The target is a CobQ/CobB/MinD/ParA nucleotide binding domain-containing protein from Bacillota, and the sequence used here may be a single domain of it.

Target sequence: MVRLVGRCFYPDKRINIFVGPLGSGKTELAINTALVLAEKVPVALVDLDVINPYYRVRRVKAELAARGMNVVCPPGNMSLADVPALPPAITAVLARDDLREVFDVGGDDIGARVLGRFRPFLPAEQYAVFFVVNTCRPQVATLTDIHRMVDRVERAARVRIDYLVNNTNLGLETEAATVIAGRRMLDSVVRARGVPLAFTGVRPEIAEAVRALDPVTPVLPLKLFMRPPWE

The site centres on a short strand, Asn70 to Cys73. A helix carrying Lys61, Ala65 and Ala66 precedes it, and nearby lies a nonpolar patch that includes Leu48, Pro74, Pro75 and Pro87 to Ile90.

The binder is a 120-residue nanobody, numbered sequentially rather than by an antibody scheme.

Starting sequence: DVQLVESGGGLVQPGGSLRLSCAASGDISSIDEMGWYRQAPGKQRELVATITSDGNINYADSVKGRFTISRDNAKNTVYLQMNSLRPEDTAVYYCNADVTLPDGWTAEYWGQGTLVTVSS

Predicted starting complex, target first:
């Protein structure tokens, strides 16, 4: 609880589950959260986003190995319809109480259904669900859109979200004011649903400016792993 | 559940040799890559050597010519022969494996680590 207030983000649950619509940036936040945890404890990073081969990129794999990351991935060609109700790989990860765990769940309601299949096996009071929002994305441009997407994810994954995460950004053009505008929009969702804002993800160059404008919400400066397609 | 069990660490004088081994056990379909990483105090874990199931080997520049990695696919075991040891080789050595499980999922596993100390 103290670690979710003030300047630093550090999750206190053993299992940390990141959900959100396509384009929300949840994979970057899942990786960055795993890296923060890995500074102090052994961490497993579980890829439930079968459309995104992000973890298989050599640069990302090397960075994760440098921190001793335990990465769990589905086969590259797996259909979500072919996922067993309780994959042994997932059962094994959930049984590892010596690891802090970060789950990167697929961005649409189809991806969230994988989480729903093993939801009954999540240990009570040992997990938290983080819903990632980039308010600059058309899918979540209005409060109504955000509520609709939360409802869809909760229904598909059979979980309630515990936290919102502000990942409002325009990439490298993001200014602190952009992030704060997203924060204000999310305040309405926080009040309406009784779900707190866990942290704000920002590029490092504006992290201090964002902290100055929002001293209450923890800020996570992001290491970006995505490669622009024209490089 | 899959486990990696390391052995062979210890105290040795500069110029000495040690042989590390690591056996993987559990419900495994195949092991694509096995390897050794090491972590000195205050540093990040660094690659030492890897070997794929078909024998493709990669070494860190700092150990080439001194360390030899090998594997026994029938026993799911990887070995690291460390010769001409130097004080800068002092670290906890971790076994790593990329495992394909019977459900087709892949998972990366780490051992608990074995301490190698090179000191006169």

At the outset, the binder's framework residues Tyr37, Arg45 and Trp110 rest on the target helix and the turn after it, while its CDR3 loop follows the strand and reaches the nonpolar patch. All structures and effects on binding described here come from a prediction model, and none is measured in a laboratory. Each mutant is compared with its parent, the best design up to that point.

## Mutant 1: T106Q

The T106Q change in CDR3 is predicted to help binding. The binder's Thr106 holds target Cys73 through a hydrogen bond between backbones. Gln106 keeps that bond, and its longer side chain also lies against target Arg56 and hydrogen bonds to it. A neutral amide suits a guanidinium group, which plausibly explains the gain. This mutant becomes the parent.

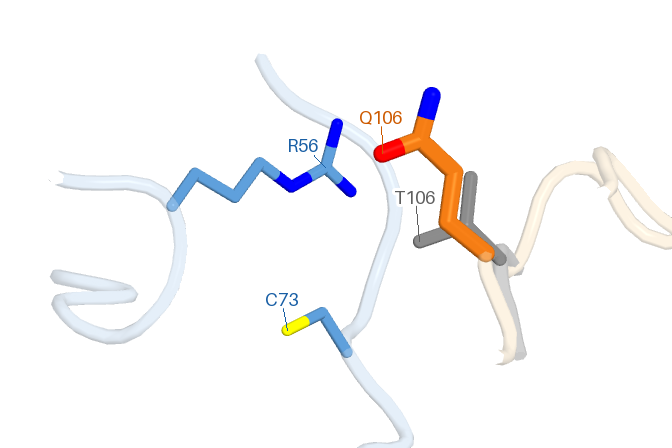
T106Q, with the old side chain in gray, the new one in orange, and target Arg56 and Cys73 in blue. In every panel, a dashed line is a polar contact in that particular model; some don't hold up in repeat predictions, and the text doesn't count them.

## Mutant 2: W105Y

Under W105Y, predicted affinity for the target goes down sharply. In the parent, CDR3 residue Trp105 nestles among target Leu48, Val50, Val72 to Pro75, Pro87, Ala89 and Ile90. With tyrosine, the model cannot place the binder reliably, so there are no new contacts to read. The smaller ring or its polar hydroxyl may suit this greasy pocket poorly. Trp105 stays.

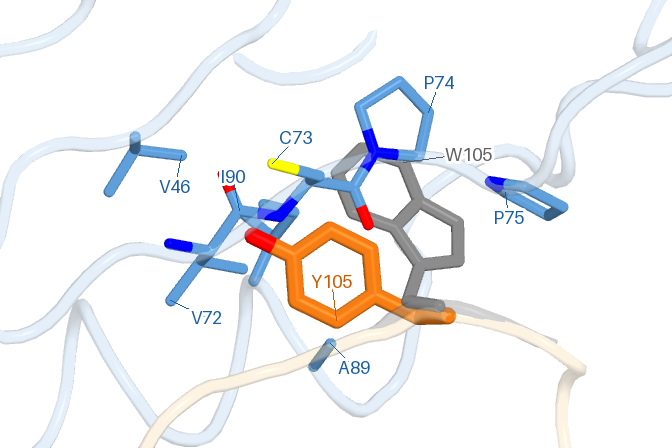
W105Y laid onto the parent's pose, with target residues including Val72, Pro74, Pro75 and Ile90.

## Mutant 3: Q106P

Once Q106P is introduced, the nanobody is expected to become a much weaker binder. Gln106 bonds to both the side of target Arg56 and the backbone of Cys73, whereas the proline mutant yields no trustworthy complex. Proline lacks a backbone NH and restricts the chain's shape, so it probably disrupts pairing with the target strand. The parent keeps Gln106.

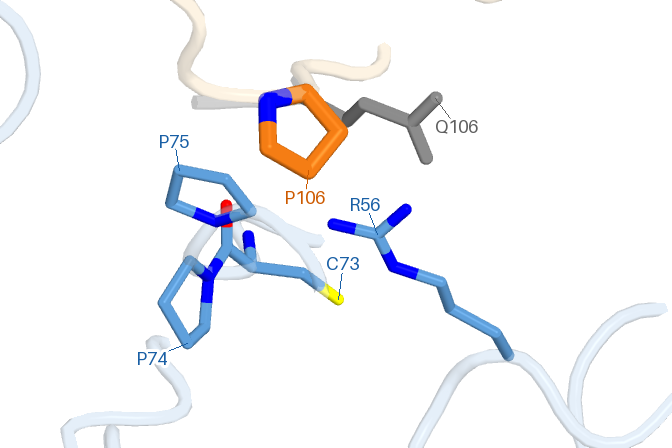
Q106P superimposed on the parent's pose, beside target Arg56, Cys73, Pro74 and Pro75.

## Mutant 4: E33W

The E33W substitution in CDR1 greatly reduces computed affinity for the target. The binder's Glu33 only grazes target Lys61, yet with tryptophan the docking becomes uncertain. So slight a contact does not explain the loss. Removing a negative charge near lysine, or crowding the binder's own loops, might contribute. Glu33 is retained.

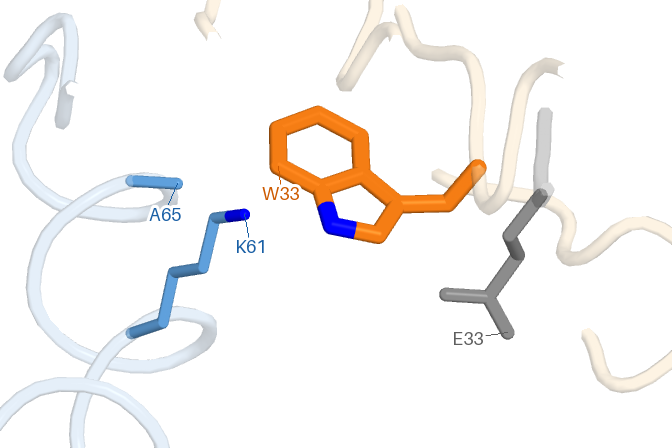
E33W near target Lys61 and Ala65.

## Mutant 5: W105F

The predicted affinity conferred by W105F roughly equals that of the parent. Phe105 still occupies the pocket, meeting target Leu48, Cys73, Pro74, Pro87, Ala89 and Ile90. It gives up Val50, Val72 and Pro75 and picks up Val83. Elsewhere, the binder's Glu33 forms a salt bridge with target Lys61, and its Gln44 meets target Ala66.

Phenylalanine differs from tyrosine only by the hydroxyl, so that group, more than ring size, is the likely problem with W105Y. With no clear gain, the parent is unchanged.

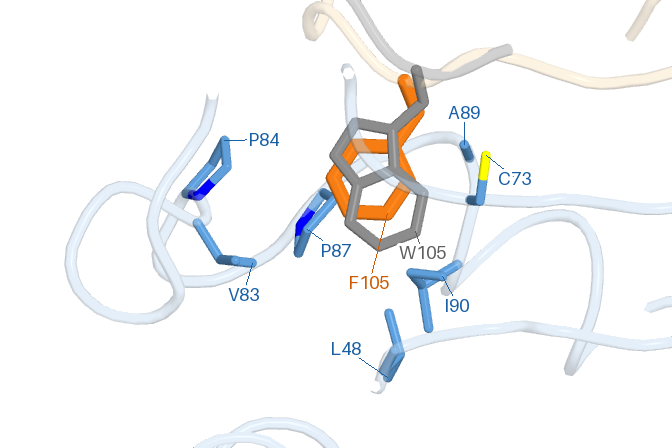
W105F among target residues including Leu48, Val83, Pro87 and Ile90.

## Mutant 6: L101Y

Per the model, binding after L101Y moves strongly upward relative to the parent. In CDR3, Leu101 touches only target Ala89, while Tyr101 covers Pro88 as well. Aromatic rings stack well on proline, a reasonable source of the improvement.

The rest of the interface also adjusts. The binder's Gln44 reaches target Ala66, and its Trp110 gains packing with target Met69 and a backbone hydrogen bond to Asn70. Meanwhile, binder Asp103 lets go of target Pro88 and Ala89, and Gln106 no longer lies against target Arg56. This mutant, carrying T106Q and L101Y, becomes the parent.

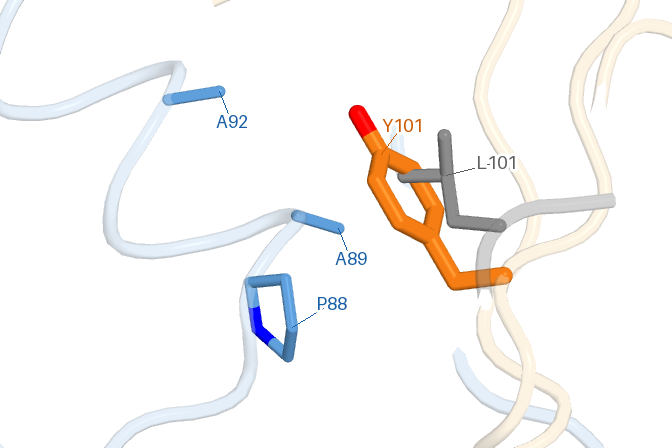
L101Y beside target Pro88, Ala89 and Ala92.

## Mutant 7: A107W

The A107W change hurts modelled binding. Ala107 in CDR3 just brushes target Val71 and Val72. Trp107 hydrogen bonds to target Asn70 and presses against it, Val72, Ala92 and Val93, and binder Asp103 regains target Pro88. However, the binder's Trp110 loses its backbone bond to Asn70. The bulky indole may win its contacts by disturbing the fit along the strand. The replacement is dropped.

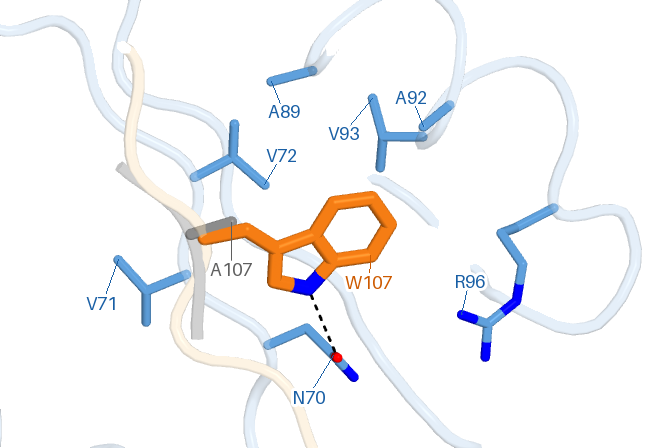
A107W with target residues including Asn70, Val72, Ala92 and Val93.

## Mutant 8: A107F

Under A107F, computed affinity holds about steady. Phe107 reaches further than alanine, resting on target Val72, Ala92 and Val93. The binder's Trp110 loses its packing with target Met69 but keeps its bond to Asn70, which may be why this ring is better tolerated than tryptophan. The added contact brings no evident benefit, and Ala107 remains.

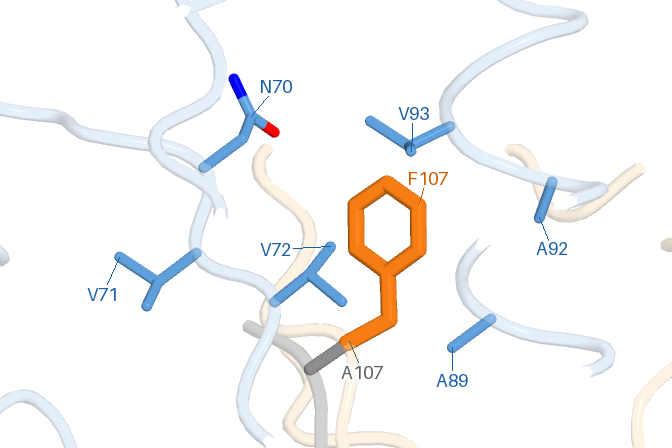
A107F with target residues including Val72, Ala92 and Val93.

## Mutant 9: Y101S

Once Y101S is introduced, the nanobody becomes a far weaker binder in the prediction. Tyr101 spans target Pro88 and Ala89, but Ser101 makes no lasting contact. The binder's Trp105 also loses target Val50, and its Trp110 loses the Met69 packing and the Asn70 bond. The order of tyrosine, then leucine, then serine suggests that this position rewards a broad surface over the target's proline and alanine. Tyr101 is kept.

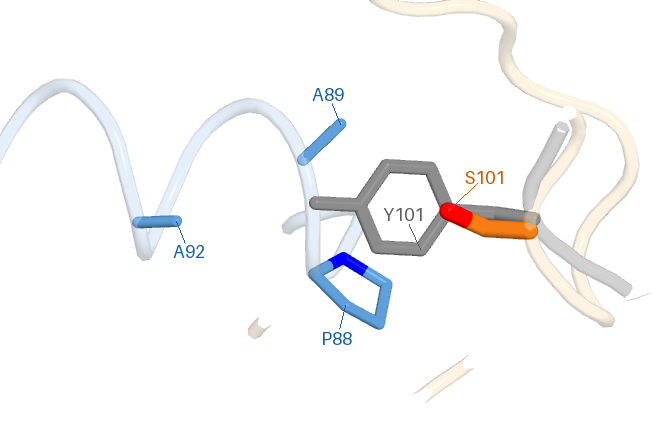
Y101S beside target Pro88, Ala89 and Ala92.

## Mutant 10: Q106R

The Q106R substitution is about neutral with respect to predicted affinity. In the present parent, Gln106 retains only its backbone bond with target Cys73. Arg106 preserves that bond while putting a positive charge close to target Arg56. Any repulsion seems to cost little, perhaps because both side chains are flexible. Read alongside Q106P, this suggests that the backbone matters most here. Gln106 stays.

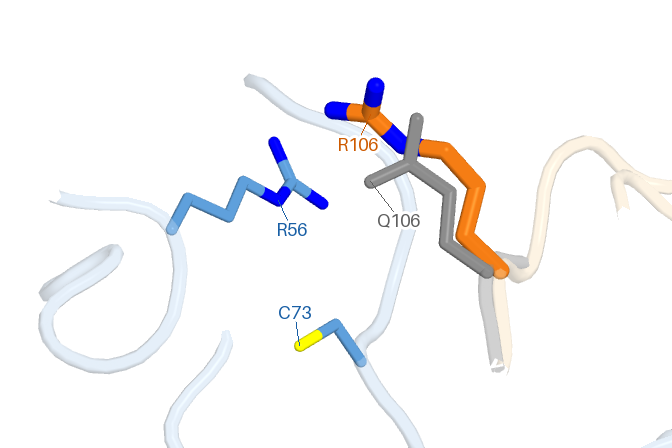
Q106R near target Arg56 and Cys73.

## Mutant 11: W105T

The modelled affinity conferred by W105T trails that of the parent by a wide margin. Trp105 now contacts target Leu48, Val50, Val72 to Pro75, Pro87, Ile90 and Phe118. With threonine, no dependable binding arrangement emerges. A short, partly polar side chain presumably cannot fill the pocket, and the replacement is discarded.

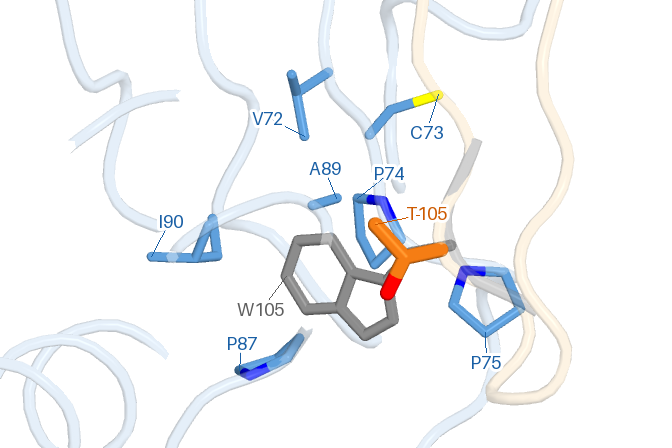
W105T laid onto the parent's pose, with target Val72 to Pro75, Pro87, Ala89 and Ile90.

## Mutant 12: G104F

Per the model, binding after G104F moves downward from the parent's level. Gly104 in CDR3 scarcely meets target Pro75, whereas Phe104 lies against it, and binder Ala107 settles onto target Val72. In exchange, the binder's Tyr37 loses target Ala65 and its Trp105 loses Val50. Glycine may allow a loop shape that seats its neighbours better. The parent keeps it.

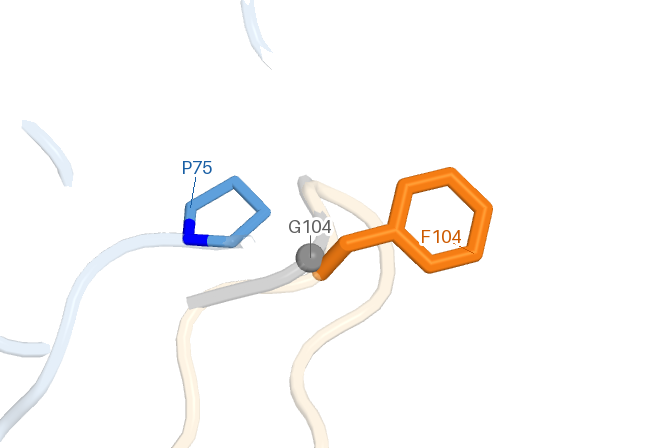
G104F next to target Pro75.

## Mutant 13: W105G

The W105G change is predicted to hurt binding severely. It removes the entire indole that sits between the target's strand and the residues around Pro87, and the model finds no convincing placement for the binder. An empty pocket and a floppier loop are both likely penalties. Trp105 is retained.

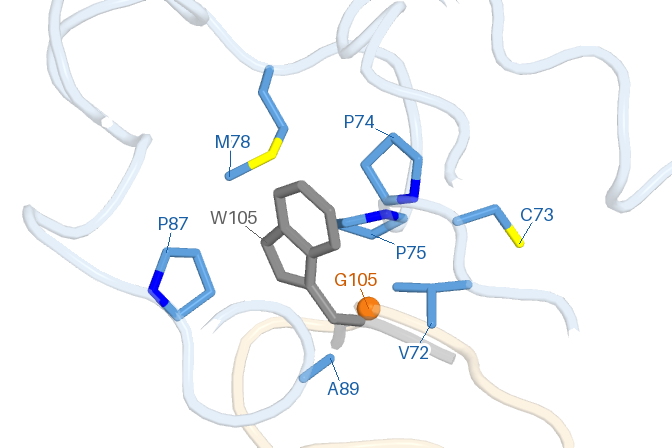
W105G superimposed on the parent's pose, with target Val72 to Pro75, Met78, Pro87 and Ala89.

## Mutant 14: Y109A

Under Y109A, expected affinity falls steeply. Tyr109 in CDR3 makes only glancing contact with target Asn70, Ala89 and Ala92, and Ala109 makes no consistent contact. The binder's Gln44, Trp105 and Trp110 also lose packing with target Ala66, Val50 and Met69, respectively. The ring's own contacts hardly account for the drop, so it may act by bracing CDR3. Tyr109 stays.

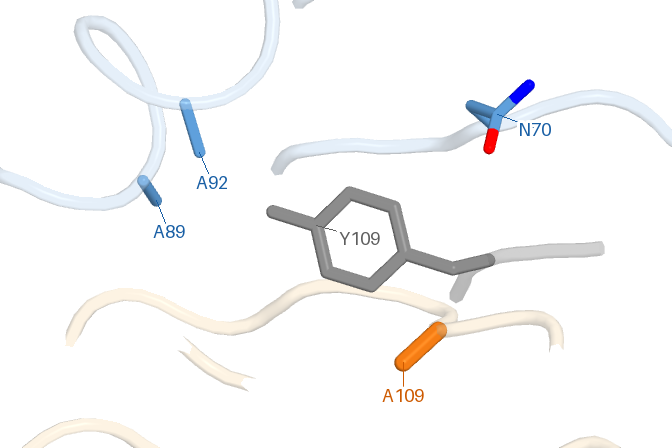
Y109A near target Asn70, Ala89 and Ala92.

## Mutant 15: W105Y

Once W105Y is introduced into the parent carrying Tyr101, the nanobody is again predicted to be a much weaker binder. Tryptophan's extensive packing gives way to a complex the model cannot settle on. The same result in two backgrounds supports the inference that the pocket disfavors a buried hydroxyl. The replacement is not kept.

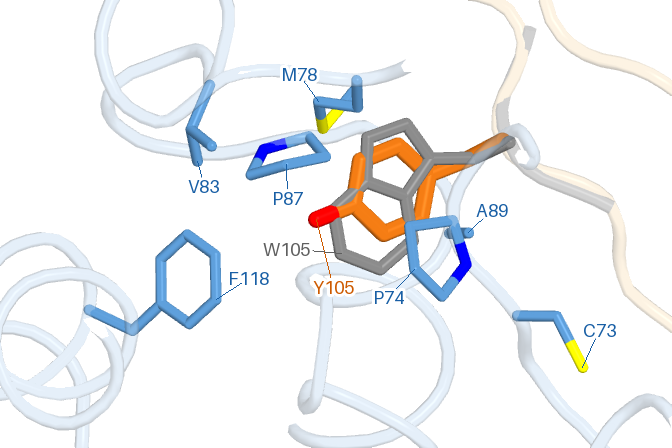
W105Y among target residues including Pro74, Met78, Val83, Pro87 and Phe118.

## The resulting design

The best design is mutant 6, which carries T106Q and L101Y and is predicted to bind far better than the starting nanobody, with a confidently modelled interface.

Final sequence: DVQLVESGGGLVQPGGSLRLSCAASGDISSIDEMGWYRQAPGKQRELVATITSDGNINYADSVKGRFTISRDNAKNTVYLQMNSLRPEDTAVYYCNADVTYPDGWQAEYWGQGTLVTVSS

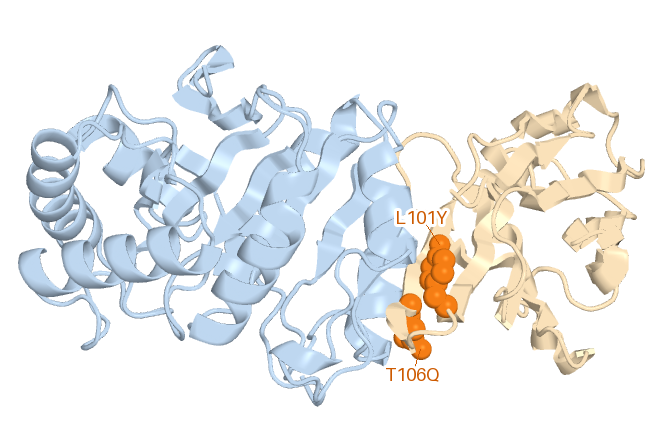
The whole final complex, with the target in pale blue, the binder in pale orange, and the side chains introduced by L101Y and T106Q as orange spheres.

The predictions favor a binder that combines aromatic packing with backbone pairing. Binder position 105 needs a large ring without a hydroxyl for the nonpolar pocket: tryptophan and phenylalanine serve, while tyrosine, threonine and glycine fare badly. Position 101 does best, among the residues tried, with tyrosine over target Pro88 and Ala89.

Binder positions 106, 108 and 110 make backbone hydrogen bonds to target Cys73, Val71 and Asn70, while framework Tyr37, Gln44, Arg45 and Trp110 cover the helix end. At 106, glutamine is favored over threonine, arginine is tolerated, and proline should be avoided.

The predictions also favor keeping the binder's Glu33, Gly104 and Tyr109, although they make little direct contact. Extra bulk at 104 or 107 is best left out, since the rings tried there add contacts without improving predicted binding.